# Designing an antibody Fv against a Motilimonas isomerase

The target is 5-carboxymethyl-2-hydroxymuconate Delta-isomerase from Motilimonas.

Target sequence (residues written without a prefix): MPHLVLDFSEDLASTHDIPALLNAIHNTARDTGLFTPSAIKSRAKPYPFYRIGDMNESAKFLHLTVFLLKGRTDKEKYQFSQLMCRTLSELIDIPGSISVDVRDLDEEVYSKRLP

Starting Fv (heavy chain H: and light chain L:, each numbered sequentially): VH: QVQLQESGPGLVKPSETLSLTCTVSGGSISNSFYYWGWIRQPPGKGLEWIGSIYYSGITDYNPSLKSRVTISVDTSKNQFSLKMNSMTAADTAVYYCARENRYVQIIPGGLSDDDLFYWGQGTLVTVSS VL: QSALTQPPSVSGAPGQRVAISCTGSSANIGSLLDVHWYQQLPRTAPKLLIYGDDKRPSGVPDRFSGSQSGTSASLVITGLQPEDEADYFCQSEEDGKFITVFGTGTKVTVL

Computed backbone of the complex, before any changes:
């Protein structure tokens, strides 16, 4: 645990290497040492239909949602989101929105198959 | 052990451009956790942050200095540099390069003695005709 | 954005307690960003003394402690010793802008 879920404007895949971007955020999370490396799970999901405020059709978005077990401080979560946001911004320059959200999961109701 | 060393001229004429280089040894400048910064201190006065650069080249600048400052990084030489245009006597100061830790809450085990080298030794730059 | 405000000087006799305030705003100290403290001995570079509001690097004595509340931070030195005579600076960031802000600095004098 954590889960790294990247939502993105589908048409970015034609001009950018989304697997490389996903690997960069995964490796950044691994390199923090906050998580057991084998426990980090990352995925990307394209959105063919989206709108960015009142911007025109050229606007794109990237949104990373980080799901992790609760118990970390707000400062820890904020600094992690800043690091991940800087990592995304460094690899991709888009008109529109780049954002990161960190969400707590309740360990009492979280289940995982152990291999 | 990481070390930072400033190099460049100690004397700059008014209106000319200051150019300083910081050489990083004992560790890599290419690191996602660190920013590489310049700070100055006029004699007998406080610290003023000039700006910082991420190894990718993304920069952040003190708004009061932004119009005349450029910070750059050369990862192949493990160096980062400061250029400051239009120097005046008010710019006379000790100039420090530094490794900035902006993500200290997520460093496992906290900072160690090896992390105590946030700052170079500093280099005095005098602006005089 | 303005520097973080510190008293220009504080003093104490050996063995006493001194406290140094660092006053900012909701845009820096009052945010989710950290406060750091540096000790600067005469003619030397600053040295990290406290990081992440209240954490000590290895090698820093436990008579140095930091705290943060609201829009202010504090550095406390207990058991004041002659070698503690130095300049002390706080540091924060402006939230959302990645701009580093230093305090105005405090000279500690040991009487």
């Amino acid at each position: 645990m954590p889960h790294l879920v990247l939502d993105f404007s589908e048409d970015l895949a034609s001009t950018h290497d989304i697997p490389a971007l996903l690997n960069a955020i995964h490796n950044t999370a691994r390199d923090t040492g906050l998580f057991t490396p084998s426990a980090i799970k990352s995925r990307a999901k394209p959105y063919p239909f989206y709108r960015i405020g009142d911007m025109n059709e050229s606007a794109k978005f990237l949104h990373l949602t980080v799901f992790l077990l609760k118990g970390r401080t707000d400062k820890e979560k904020y600094q992690f989101s800043q690091l991940m946001c800087r990592t995304l911004s460094e690899l991709i320059d888009i008109p529109g929105s780049i954002s990161v959200d960190v969400r707590d999961l309740d360990e009492e109701v979280y289940s995982k198959r152990l291999p | 052990q990481v070390q930072l060393q400033e190099s460049g001229p100690g004397l700059v004429k008014p209106s000319e451009t200051l150019s300083l280089t910081c050489t990083v040894s004992g560790g890599s400048i290419s690191n996602s956790f660190y920013y590489w910064g310049w700070i100055r201190q006029p004699p007998g006065k406080g610290l003023e942050w000039i700006g910082s650069i991420y190894y990718s080249g993304i920069t952040d600048y003190n708004p009061s200095l932004k119009s005349r400052v450029t910070i750059s990084v050369d990862t192949s030489k493990n160096q980062f540099s400061l250029k400051m245009n239009s120097m005046t006597a008010a710019d006379t100061a000790v100039y420090y390069c530094a490794r900035e830790n902006r993500y200290v809450q997520i460093i496992p085990g906290g900072l160690s003695d090896d992390d105590l080298f946030y700052w170079g030794q500093g280099t005095l730059v005098t602006v005089s005709s | 954005q303005s520097a973080l405000t510190q008293p220009p000087s504080v003093s104490g006799a050996p063995g006493q307690r001194v406290a140094i305030s660092c006053t900012g705003s909701s845009a820096n100290i009052g945010s989710l960003l950290d406060v750091h403290w540096y000790q600067q001995l005469p003619r030397t570079a600053p040295k990290l003394l406290i990081y992440g509001d209240d954490k000590r690097p290895s090698g820093v004595p436990d008579r140095f402690s930091g705290s943060q509340s609201g829009t202010s931070a504090s550095l406390v030195i207990t058991g004041l010793q002659p070698e503690d005579e130095a300049d002390y600076f706080c540091q924060s960031e402006e939230d959302g802008k990645f701009i580093t802000v230093f305090g105005t600095g405090t000279k500690v004098t040991v009487l």

Every structure and binding outcome here is a computer prediction, and none is measured.

## The light-chain CDR1 loop and heavy-chain contacts

Trial 1. Can you predict how Y to D at position H:54, Y to L at H:103 and L to F at L:32 affect complex formation?

Prediction: Formation is strongly disfavoured, so the starting design remains the parent sequence. In the parent, H:Y54 rests against E90, H:Y103 against Q79, Q82 and L83, and L:L32 against D74, K75 and Y78. The variant cannot be placed reliably. An aspartate near E90 may be repelled, but no single change can be blamed.

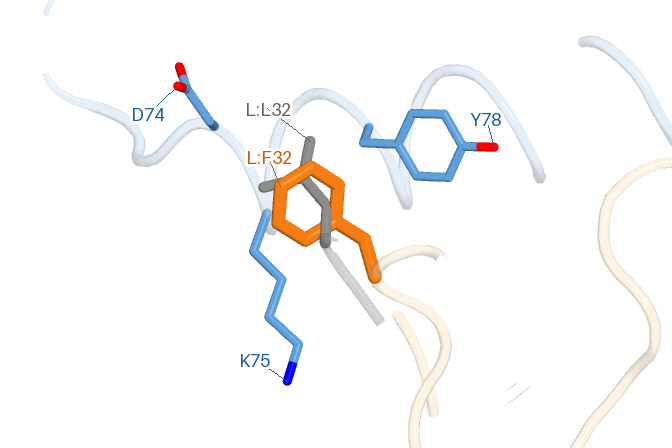
L to F at L:32 beside D74, K75 and Y78, with the old side chain gray, the new one orange and target residues blue. Each close-up shows one of several predicted models, with close polar atoms joined by dashes; some don't hold up in repeat predictions, and the text doesn't count them.

Trial 2. In what direction, if any, would Y to W at position H:35, S to H at H:56 and L to E at L:32 move binding?

Prediction: Sharply downward, and the parent sequence stays. H:Y35 and H:S56 originally hydrogen-bond to R86 and E90 respectively, while L:L32 lies against D74. No dependable structure emerges for the variant. Larger rings might disrupt both bonds, and glutamate might repel D74.

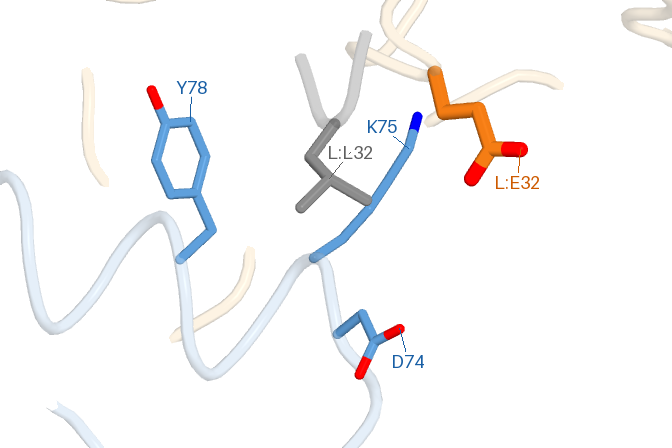
L to E at L:32 near D74, K75 and Y78, with the variant laid onto the parent's pose.

Trial 3. Do V to T at position H:104 and L to F at L:33 reduce the binder's hold on the target?

Prediction: No, the hold is about the same, and neither change is kept. H:104 still bonds to Q79 and L:33 to K75, both through the backbone, which may explain the tolerance. The new phenylalanine meets Y78 as leucine does. Elsewhere, the L:D95 bond to Y78 disappears, as does a close approach between the positive H:R102 and R86.

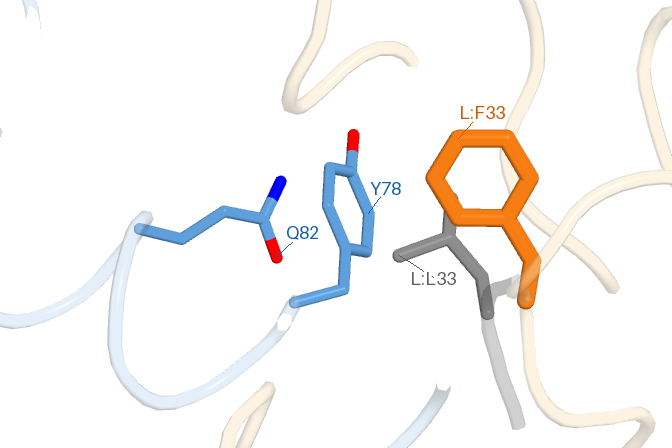
L to F at L:33, with Y78 and Q82.

## Around the heavy-chain CDR3 loop

Trial 4. Is complex formation favoured or disfavoured by S to R at position H:32, Q to G at H:105 and L to V at L:33?

Prediction: Neither, so the parent sequence stands. Where serine only grazes L83, H:R32 forms a salt bridge with D31 and a hydrogen bond to T28. H:G105 keeps its backbone bond to Q79 but gives up packing against K75, E76 and Q79, and L:V33 loses Y78. The bonds from H:S56 to E90 and H:V104 to Q79 also go. Gains and losses may cancel.

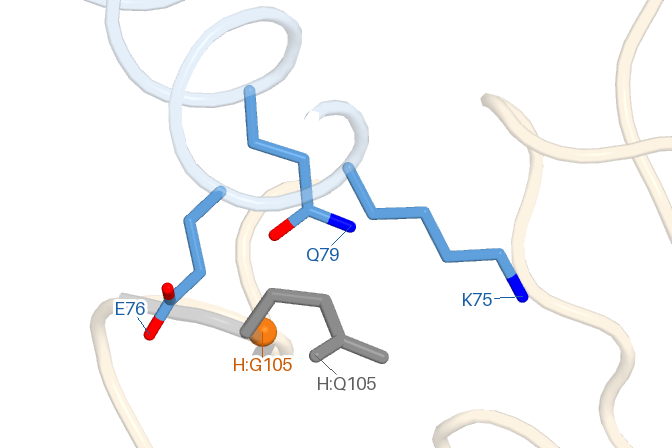
Q to G at H:105, with K75, E76 and Q79.

Trial 5. Does a variant with R to N at position H:102, Q to D at H:105 and L to G at L:32 outperform the parent sequence in binding?

Prediction: No, it underperforms by a wide margin and is dropped. Replacing H:R102 removes a positive charge near R86, but aspartate at H:105 may suit the surface around E76 poorly, and glycine cannot cover D74, K75 and Y78 as L:L32 does. Without a reliable pose, these remain inferences.

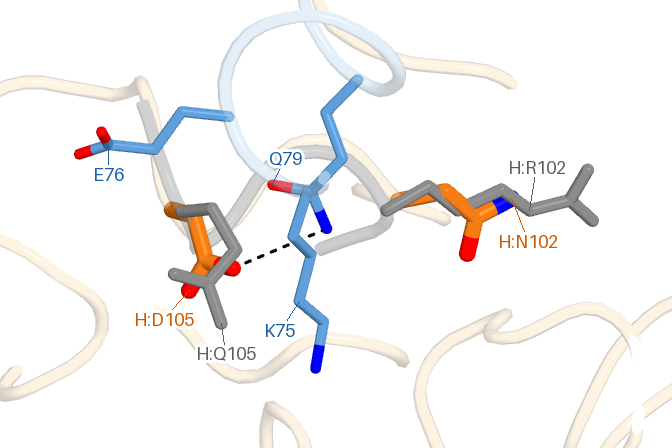
Q to D at H:105 and R to N at H:102, with K75, E76 and Q79.

Trial 6. What happens to complex formation with Q to E at position H:105, L to G at L:32 and L to V at L:33?

Prediction: It is disfavoured, and the parent sequence is retained. H:Q105 normally lies along K75, E76 and Q79, while both leucines touch Y78. Shrinking the pair plausibly strips away nonpolar contact, although the variant's placement is uncertain and the glutamate's effect cannot be separated.

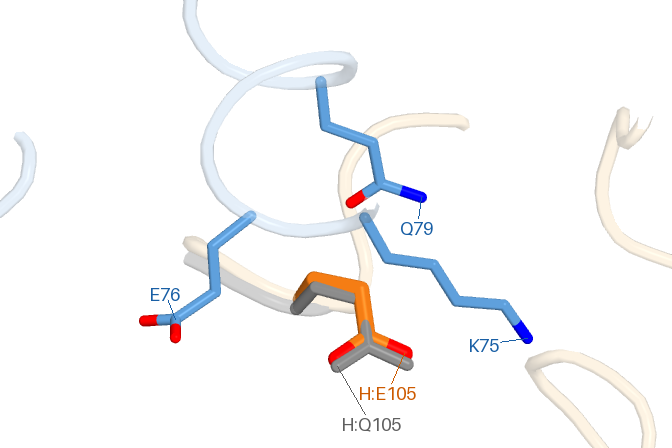
Q to E at H:105, with K75, E76 and Q79.

Trial 7. Which way, if any, would S to V at position H:32, Y to V at H:54 and I to Y at H:106 move binding?

Prediction: Far downward, so nothing carries forward. In the parent, H:S32 hardly reaches L83, H:Y54 meets E90, and H:I106 nestles among target residues L34, E76, Q79 and F80. Tyrosine may be too bulky for that spot, but there is no trustworthy pose to confirm it.

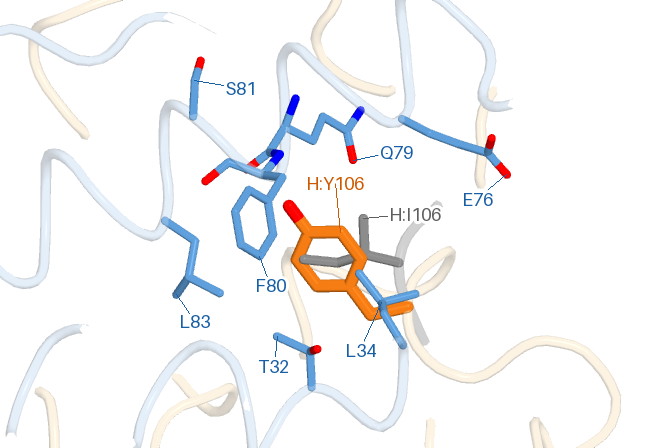
I to Y at H:106, with target residues including L34, E76, Q79 and F80.

## The partners of R86 and K75

Trial 8. Do D to E at position H:60, L to Q at L:32 and F to Y at L:98 loosen the hold on the target?

Prediction: No, the hold is essentially unaffected, and the parent sequence stays. H:E60 preserves the salt bridge with R86, and L:Y98 still leans on that arginine, as expected when charge and ring are conserved. L:Q32 only brushes D74, K75 and Y78, while H:I106 gains contact with L83, perhaps compensating.

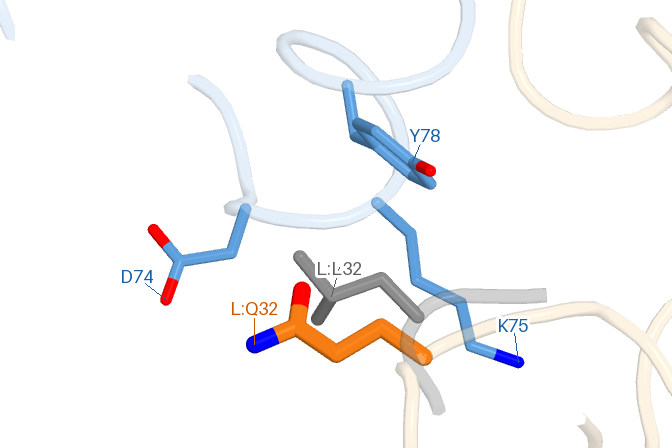
L to Q at L:32, with D74, K75 and Y78.

Trial 9. Do S to L at position L:31 and D to R at L:34 favour or disfavour complex formation?

Prediction: They strongly disfavour it and are discarded. L:S31 has no consistent contact in the parent, whereas L:D34 forms a salt bridge with K75 and a hydrogen bond to Q79. Reversing the charge beside K75 is the likeliest cause, though the changes come together and the variant's structure is unresolved.

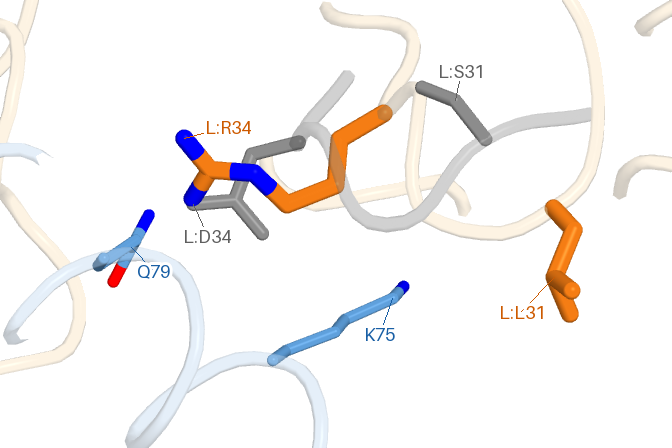
D to R at L:34 and S to L at L:31, with K75 and Q79.

Trial 10. Is it correct that D to N at position H:60, Y to N at H:103 and Q to L at H:105 improve on the parent's binding?

Prediction: No, performance is on par, and the parent sequence remains. H:N60 loses the R86 salt bridge, and H:N103 keeps L83 but not Q79 or Q82. H:L105 sits against Q79 and F80, giving up K75, E76 and the backbone bond. The binder shifts, and new contacts may offset these losses: H:Y35 meets E90, H:R102 bonds to T87, and the L:L32 backbone bonds to Q79.

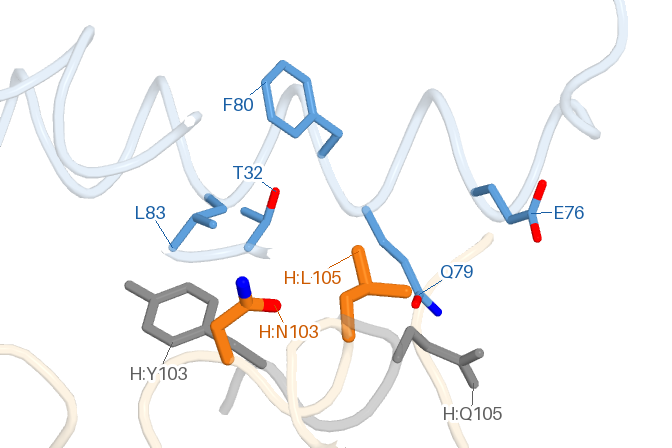
Q to L at H:105 and Y to N at H:103 near Q79, F80 and L83, with the parent laid onto the new pose.

## Nonpolar contacts along the target's helices

Trial 11. What do you expect of complex formation after I to P at position H:106 and F to L at L:98?

Prediction: It is disfavoured, and both changes are dropped. L:L98 still touches R86, but H:P106 has no lasting contact, leaving the site around target residues L34 and F80. The binder moves, H:Y35 trades R86 for E90, and H:S56 loses its E90 bond. Losing the isoleucine's hydrophobic fit is a plausible cause.

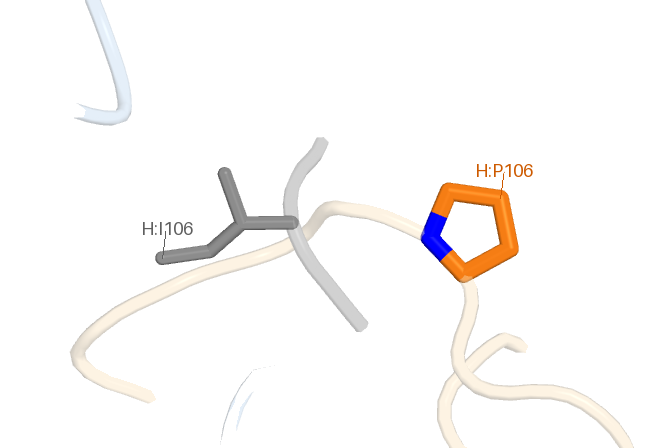
I to P at H:106, with the parent laid onto the new pose and no target residue near enough to draw.

Trial 12. In what direction, if any, would F to L at position H:33 and D to Y at H:60 move binding?

Prediction: It stays roughly put, as does the parent sequence. H:F33 covers D31 and T32, whereas leucine only skims D31. H:Y60 exchanges the R86 salt bridge for packing and a hydrogen bond with E90. H:Y35 also switches to E90 as the binder shifts, suggesting an alternative arrangement of similar worth.

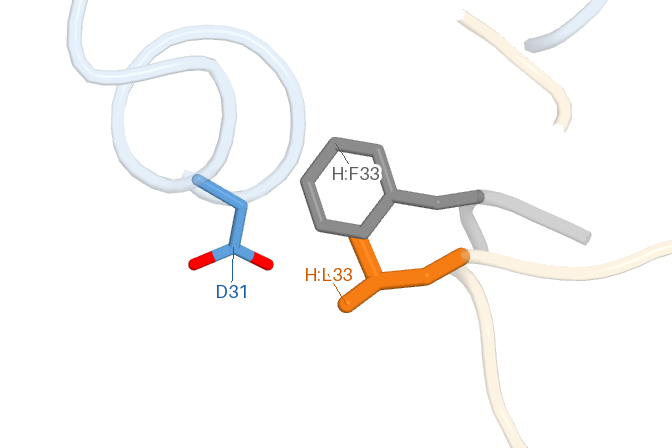
F to L at H:33 beside D31, with the parent laid onto the new pose.

Trial 13. Do I to L at position H:58 and D to K at L:95 weaken the binder's hold?

Prediction: No, the hold becomes firmer, and this variant is the new parent sequence. H:58 now rests on R86 and S89 instead of R86 and E90. L:95 loses its hydrogen bond to Y78, but the L:G96 backbone supplies one. H:I106 gains L83 and L:F98 gains Q82, while L:L33 loses its backbone bond to K75. A closer overall fit may explain the gain, which cannot be assigned to either change alone.

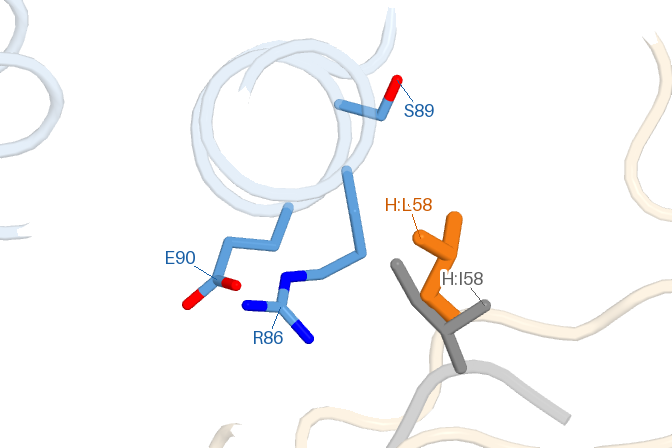
I to L at H:58, with R86, S89 and E90.

## Around the acidic residues D31, D74 and E90

Trial 14. Is complex formation favoured or disfavoured by S to K at position H:32, Q to E at H:105 and I to L at H:107?

Prediction: Favoured, and all three join the parent sequence. H:32 exchanges a backbone bond to R86 for a salt bridge with D31 and packing against T28, and H:F33 gains contact with D31. H:E105 keeps glutamine's contacts, while H:107 has no steady partner before or after. The new charge pair is a likely contributor, although it is not tested alone.

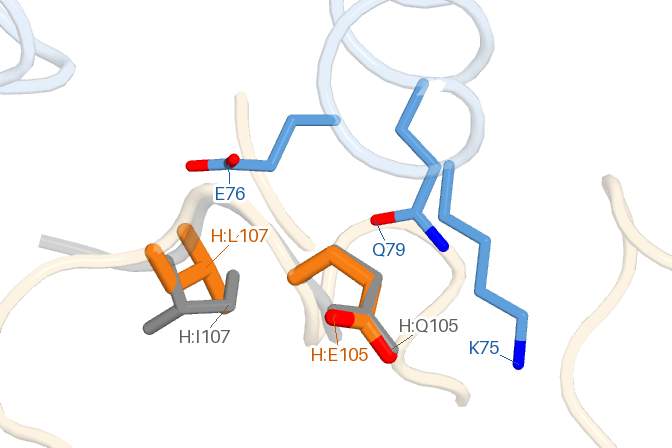
Q to E at H:105 and I to L at H:107, with K75, E76 and Q79.

Trial 15. Does a variant with Y to P at position H:54 and L to F at both L:32 and L:33 outperform the parent sequence in binding?

Prediction: Yes, it does, and the changes are kept. H:P54 largely gives up tyrosine's contact with R86 and E90. Like the leucines, both phenylalanines touch Y78, and L:F32 also meets D74. Backbone bonds appear from H:L58 to R86 and H:I106 to G33, but H:K32 loses T28, H:I106 loses F80, and H:R102 approaches the like-charged R86. Broader aromatic surfaces and the new bonds may help, though these mixed contacts do not settle the cause.

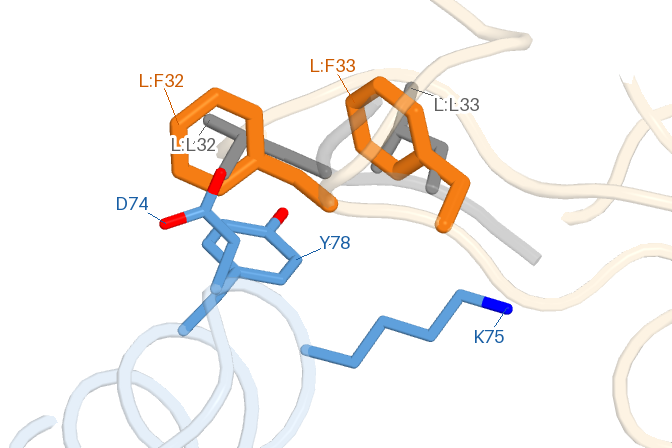
L to F at L:32 and L:33, with D74, K75 and Y78.

## The whole interface

The best design combines the changes from trials 13, 14 and 15. It is predicted to bind far better than the start, with a confidently modelled interface.

Final sequence: VH: QVQLQESGPGLVKPSETLSLTCTVSGGSISNKFYYWGWIRQPPGKGLEWIGSIPYSGLTDYNPSLKSRVTISVDTSKNQFSLKMNSMTAADTAVYYCARENRYVEILPGGLSDDDLFYWGQGTLVTVSS VL: QSALTQPPSVSGAPGQRVAISCTGSSANIGSFFDVHWYQQLPRTAPKLLIYGDDKRPSGVPDRFSGSQSGTSASLVITGLQPEDEADYFCQSEEKGKFITVFGTGTKVTVL

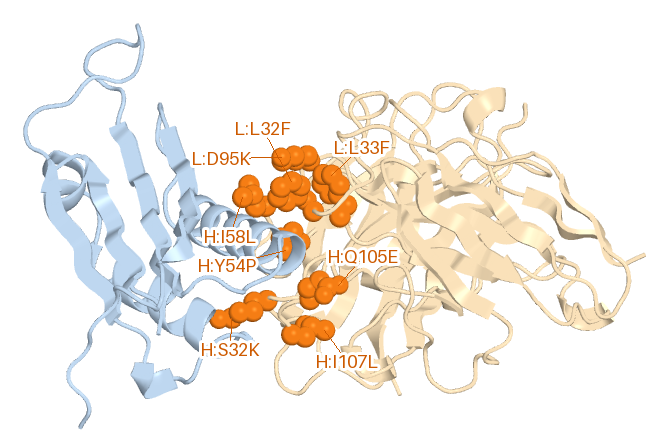
The final complex, with the target pale blue, the binder pale orange and side chains that differ from the start as orange spheres.

## What this target wants from a binder

The predictions favour complementary charges: acidic L:D34 and L:D53 at K75, and a basic H:32 at D31. H:Y35 and H:D60 engage R86, and the small, polar H:S56 bonds to E90. The H:60 salt bridge appears replaceable when the binder shifts.

They also favour isoleucine at H:106 near target residues L34 and L83, leucine at H:58, and aromatic rings at H:33, H:103, L:32, L:33 and L:98. H:104 and H:105 bond to Q79 through their backbones and accept some side-chain variety.

Changes to avoid, judging by predicted losses, include a positive charge at L:34, tyrosine or proline at H:106, glycine or glutamate at L:32, and enlarging H:35 and H:56 together. Each is tested only in combination, and context matters: L:F32 and H:E105 both appear in variants predicted to bind worse as well as in the final design.